Scientist: The target is the acyl carrier protein of Burkholderia glumae: MMPMTSLDELIDQVKTFLAGIDPGAAARVTAQTNLLDTDLLDSMSLVHFVIFIEQTLGIDIPIGDFMLDSIASVAAIYDHYVLGMPSAAGASC

The starting design is a 66-residue minibinder: SEEEEMRRLAEKFARIELEEEMKDEGDPELFEKTYQKALNIFDLLFKEGGFGLIRRFIKRMEKKLQ

What does the site look like?

Colleague: It is a mostly helical, hydrophobic patch, including target M44, L46, V47, V50, F66 and L68, bordered by acidic residues. The binder's second helix lays I41, F42, L44 and L45 across it. Its first helix reaches target M44 and H48, while its third sets R56 and R60 against target D39 and D42. All structures and binding effects here are computed and still need testing in the laboratory.

Scientist: Does F42N/E48S/L53F give this binder better affinity than it starts with?

Colleague: No, predicted affinity is about equal. Binder N42 and S48 give up packing on the target's S43, M44, V47 and L68, while the larger F53 newly reaches target L36 and L46. Gains and losses may cancel. We keep the starting design.

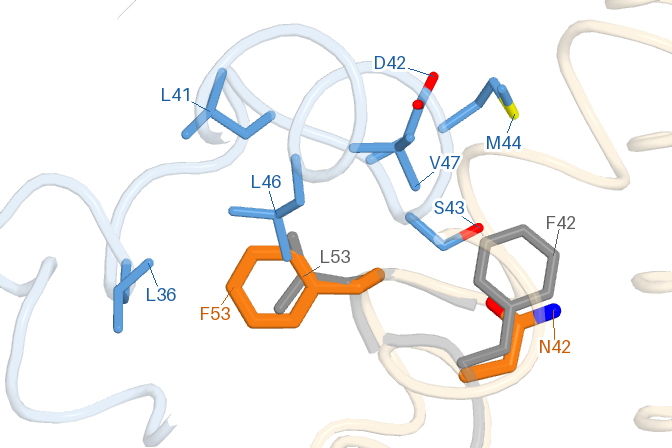
L53F and F42N near target L36, S43, M44 and L46, with old side chains gray, new ones orange and target residues blue. The close-ups each come from a single predicted structure, whose polar contacts are dashed; the description keeps to bonds found in a majority of the models.

Scientist: Tell me if I41W/R56N/F57K compromises binding.

Colleague: Yes, predicted binding is severely compromised, and no reliable pose emerges. Binder I41 originally sits against target L46, V47 and V50, where tryptophan may be too bulky. The variant also removes R56's salt bridge to target D39 and F57's ring beside target M44, so the blame could lie with any of them.

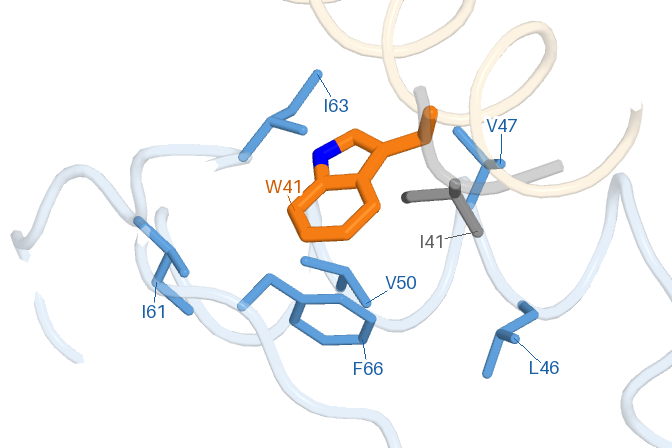
I41W with target L46, V47, V50 and F66.

Scientist: What does E17Q/L18E/F42W do to affinity?

Colleague: It sharply reduces predicted affinity. Binder Q17 only grazes the target. E18 takes over E21's hydrogen bond to target H48, but puts a charge beside hydrophobic M44, which is probably costly. Binder W42 hydrogen-bonds to target S43 and loses V47.

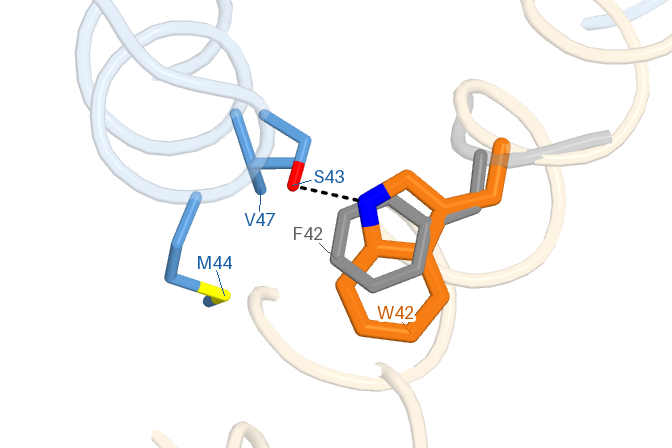
F42W with target S43, M44 and V47.

Scientist: I need a binder at least as good as the best design so far. Does E17H/G50K/L53M clear that bar?

Colleague: Yes, it is predicted to surpass it. Binder H17 rests on target M44, which the glutamate only brushed, and K50 gives the binder's loop a contact with target L68. Flexible M53 reaches target L46 while keeping the backbone hydrogen bond to S43. The added packing may explain the gain, and all three substitutions carry forward.

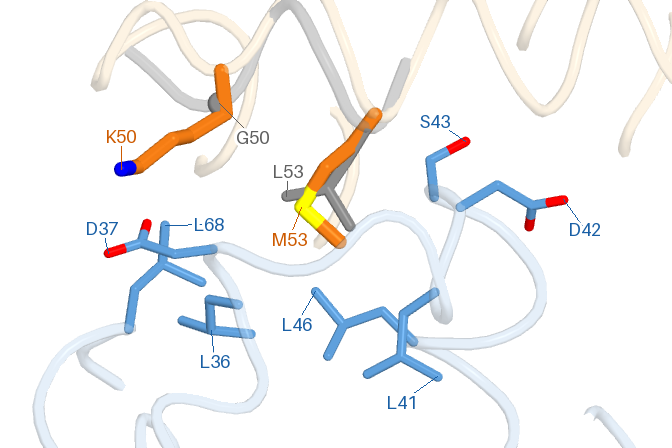
L53M and G50K with target L41, S43, L46 and L68.

Scientist: Does the K37R/F57Y variant bind more tightly than that design?

Colleague: Yes, more tightly, by the prediction. Binder R37 keeps the salt bridge to target E54, trades I51 for V50 and I63, and hydrogen-bonds to the backbone of I61. Arginine's broad charged tip suits such double duty. Binder Y57 covers target D42 and M44 as phenylalanine did. Elsewhere, binder K33 pairs with target D60, and N40 bonds to the backbone of target I63, though K50 leaves L68. This becomes the best design so far.

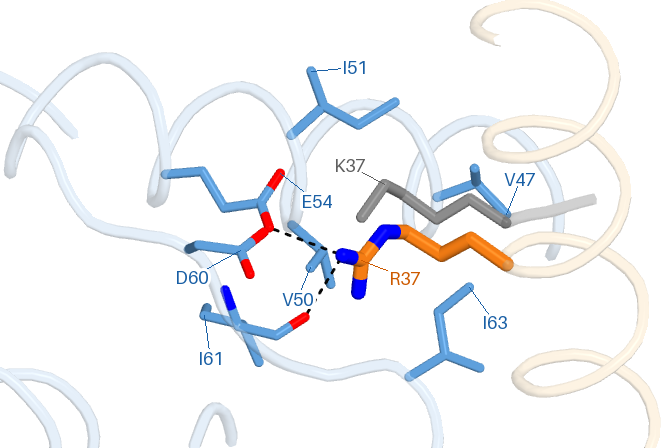
K37R with target V50, E54, I61 and I63.

Scientist: Does E21R/R37H improve on its affinity?

Colleague: No, predicted affinity is far poorer. Binder R21 still hydrogen-bonds to target H48, despite the charge reversal. Binder H37, shorter and mostly neutral, makes a hydrogen bond to target E54 in place of the salt bridge and loses the I61 backbone bond, which may account for some of the drop.

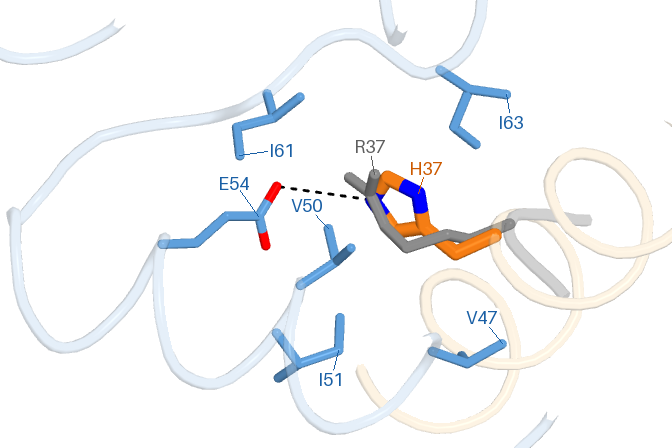
R37H with target I51, E54, I61 and I63.

Scientist: Tell me whether K50I/R56Y weakens binding.

Colleague: Yes, greatly, according to the model. In the best design so far, binder K50 lies on target L36 and pairs with D37, while binder R56 hydrogen-bonds to the target backbone at T38 and L41. Both replacements hardly reach the target. Removing two positive charges from this acidic loop probably hurts.

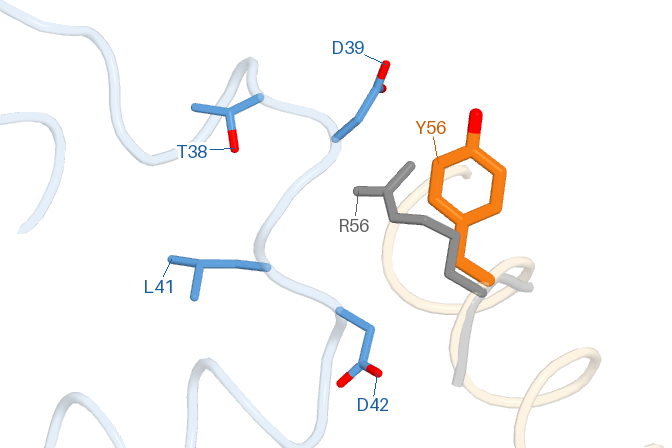
R56Y with target T38, D39, L41 and D42.

Scientist: What is the effect of R37F/Y57F/R60V on affinity?

Colleague: It lowers predicted affinity. Binder F37 packs against target V50, I51 and I63, but its ring cannot supply arginine's polar bonds. Binder V60 forfeits the salt bridge to target D42, while F57 keeps tyrosine's contacts. The lost charge pairs are the likelier cause.

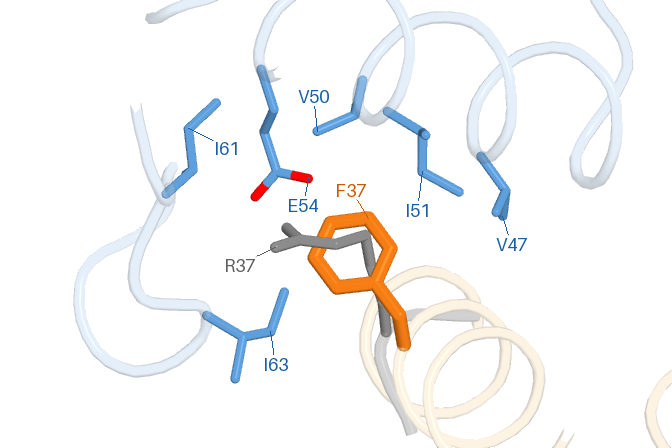
R37F with target V50, I51, E54 and I63.

Scientist: Is K33Y/Y57L at least a match for the best design so far?

Colleague: No, it is predicted to fall far short. Binder Y33 exchanges the salt bridge with target D60 for packing on I51 and I63 and a hydrogen bond to E54. Binder L57 still touches target D42 and M44, but N40 loses its bond to the target backbone. The contacts don't readily explain so large a drop.

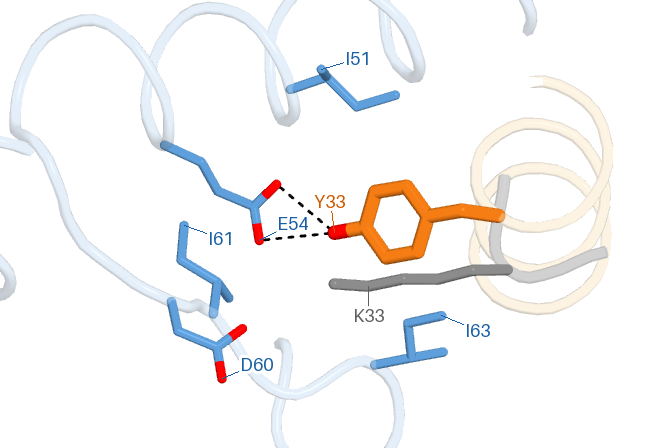
K33Y with target I51, E54, D60 and I63.

Scientist: Does the M53V/Y57I variant bind more tightly?

Colleague: No, far less tightly in the prediction. Binder V53 has no lasting target contact, so both the packing and the backbone bond to S43 disappear. Binder I57 shifts from target D42 and M44 to S43. Both replacements are shorter and branch near the backbone, which may spoil the third helix's fit.

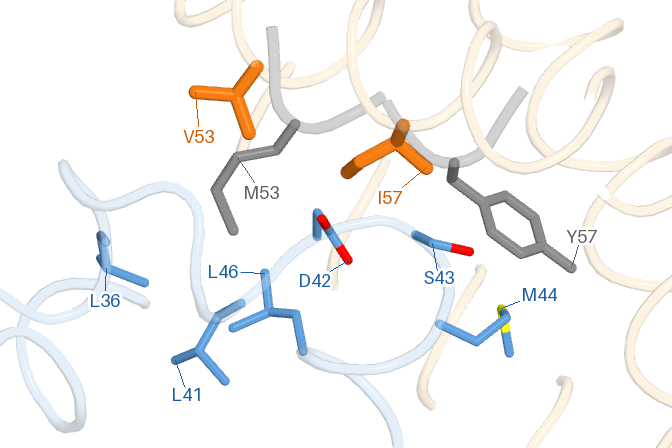
M53V and Y57I with target L41, D42, S43, M44 and L46.

Scientist: Does A14F/L45F/Y57W give better affinity?

Colleague: No, much poorer computed affinity. Binder F14 spreads over target S43, M44 and V47, where alanine only skimmed M44. However, binder L18 and W57 lose target M44, and F45 loses S43. Three enlarged side chains may crowd this region and displace useful contacts.

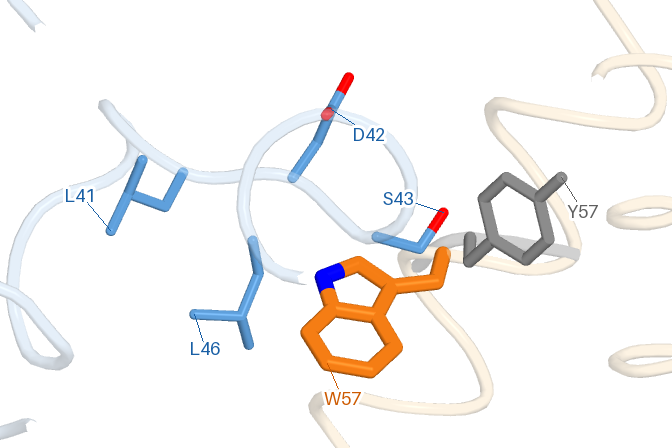
Y57W with target D42, S43 and L46, the old binder laid onto the new pose.

Scientist: Tell me if binding suffers with I41L/F42Y.

Colleague: Yes, it is expected to weaken. Binder L41 touches the same target residues as isoleucine: L46, V47, V50 and F66. Binder Y42 gains a hydrogen bond to target S43 but leaves M44. Leucine's different shape or that lost packing could matter, though the contacts don't settle it.

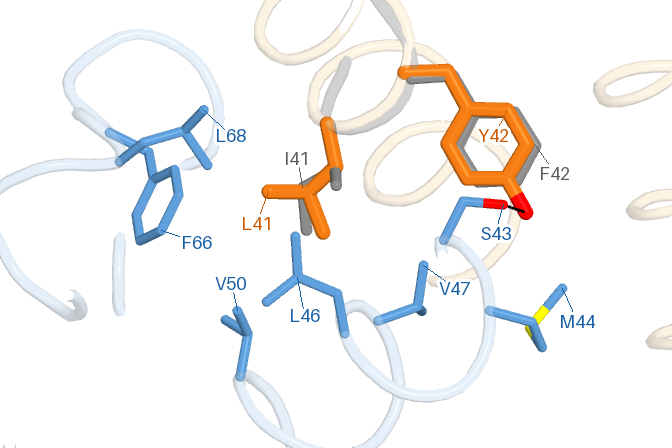
I41L and F42Y with target S43, M44, L46, V47 and V50.

Scientist: How does L18A/E21L/R37F affect affinity?

Colleague: It cuts predicted affinity steeply. Binder A18 no longer reaches target M44, and L21 cannot hydrogen-bond to target H48, so the first helix loses most of its hold. Binder F37 again offers packing without the bonds to target E54 and I61. Central contacts from binder A38, I41 and F42 also thin out.

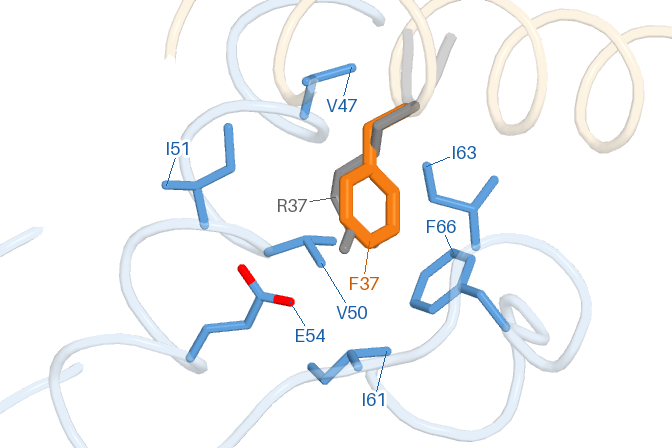
R37F with target V50, E54, I61 and I63.

Scientist: I still want to equal the best design so far. Does E21L/M53R manage that?

Colleague: No, the model puts it far below. Binder L21 again gives up the bond to target H48. Binder R53 hydrogen-bonds to the target backbone at L36 and L41, but loses L46 and the backbone bond to S43. A charge may be unwelcome among those leucines, even with acidic residues nearby.

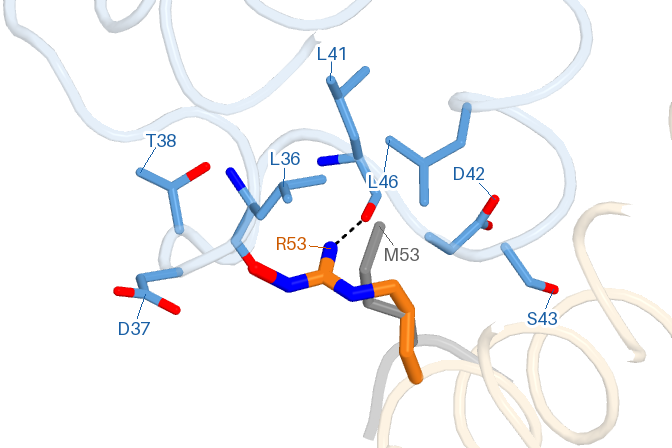
M53R with target L36, L41, S43 and L46.

Scientist: Is A14E/F42S a tighter binder?

Colleague: No, it is modelled to bind less tightly. Binder E14 gains contact with target M44, while small S42 loses it and scarcely meets S43. Packing on target V47 and V50 also slips. Since the F42N variant holds level, losing the ring may not be the whole explanation; a charge beside M44 could contribute.

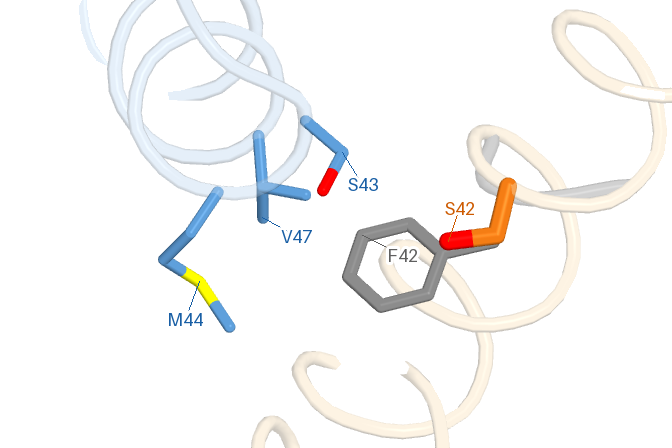
F42S with target S43, M44 and V47.

Scientist: Does L45W/R56F/R60Q give better affinity?

Colleague: No, predicted affinity is far poorer, with no dependable pose to inspect. Tryptophan may overfill binder L45's place against target S43, L46 and L68. The other substitutions remove both arginines facing target D39 and D42.

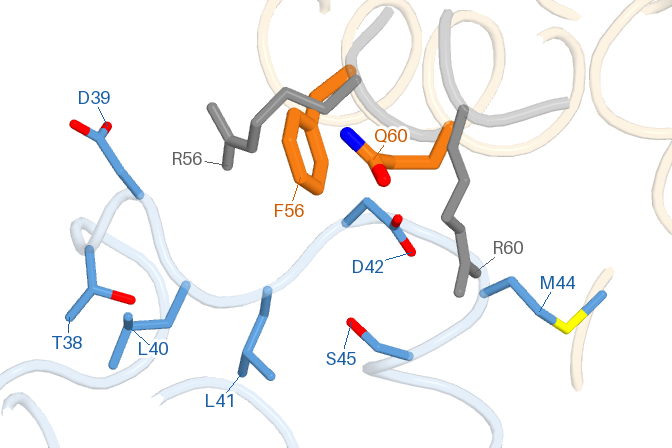
R56F and R60Q with target T38, D39, L41 and D42, the variant laid onto the earlier design's pose.

Scientist: Tell me if R56F/Y57N compromises binding.

Colleague: Yes, heavily, as predicted. Binder F56 has no stable target contact, so arginine's bonds to the target's loop vanish. Binder N57 stays against target D42 and M44 and adds a hydrogen bond to S43. Binder F13 now meets target M44, V47 and H48 while L18 loses its contact, suggesting a shifted pose.

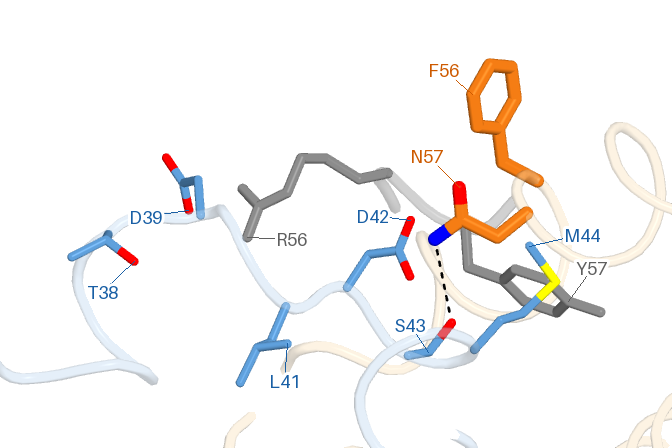
Y57N and R56F with target D39, L41, D42, S43 and M44.

Scientist: Which design comes out best overall?

Colleague: The one carrying E17H/K37R/G50K/L53M/F57Y, predicted to bind far better than the start, with a confidently modelled interface: SEEEEMRRLAEKFARIHLEEEMKDEGDPELFEKTYQRALNIFDLLFKEGKFGMIRRYIKRMEKKLQ

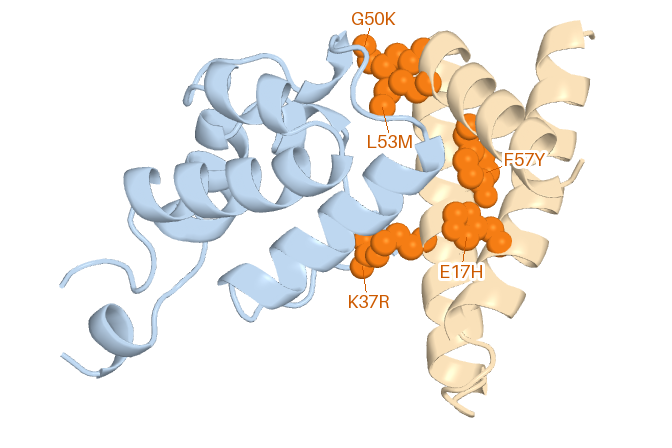
The final complex, with the target pale blue, the binder pale orange and side chains that differ from the start as orange spheres.

Scientist: So what does this target want from a binder?

Colleague: The predictions favor a fitted hydrophobic center with positive charges around it, although every variant combines substitutions, so individual preferences are inferences. In the center, they favor binder I41, L44 and L45 over the target's patch from L46 to L68, and a hydrophobic side chain with enough reach at 53, as in methionine. Around target M44, they favor binder H17, L18, F42 and tyrosine or phenylalanine at 57, with E21 bonding to target H48.

At the rim, they favor binder K33, R37, K50, R56 and R60, facing target D60, E54, D37, D39 and D42 respectively. R37 and R56 also bond to the target's backbone, and every variant replacing either arginine has weaker predicted binding. The predictions argue against trading those charges for hydrophobic groups, putting tryptophan in the center, placing acids beside target M44, or using valine or arginine at binder position 53.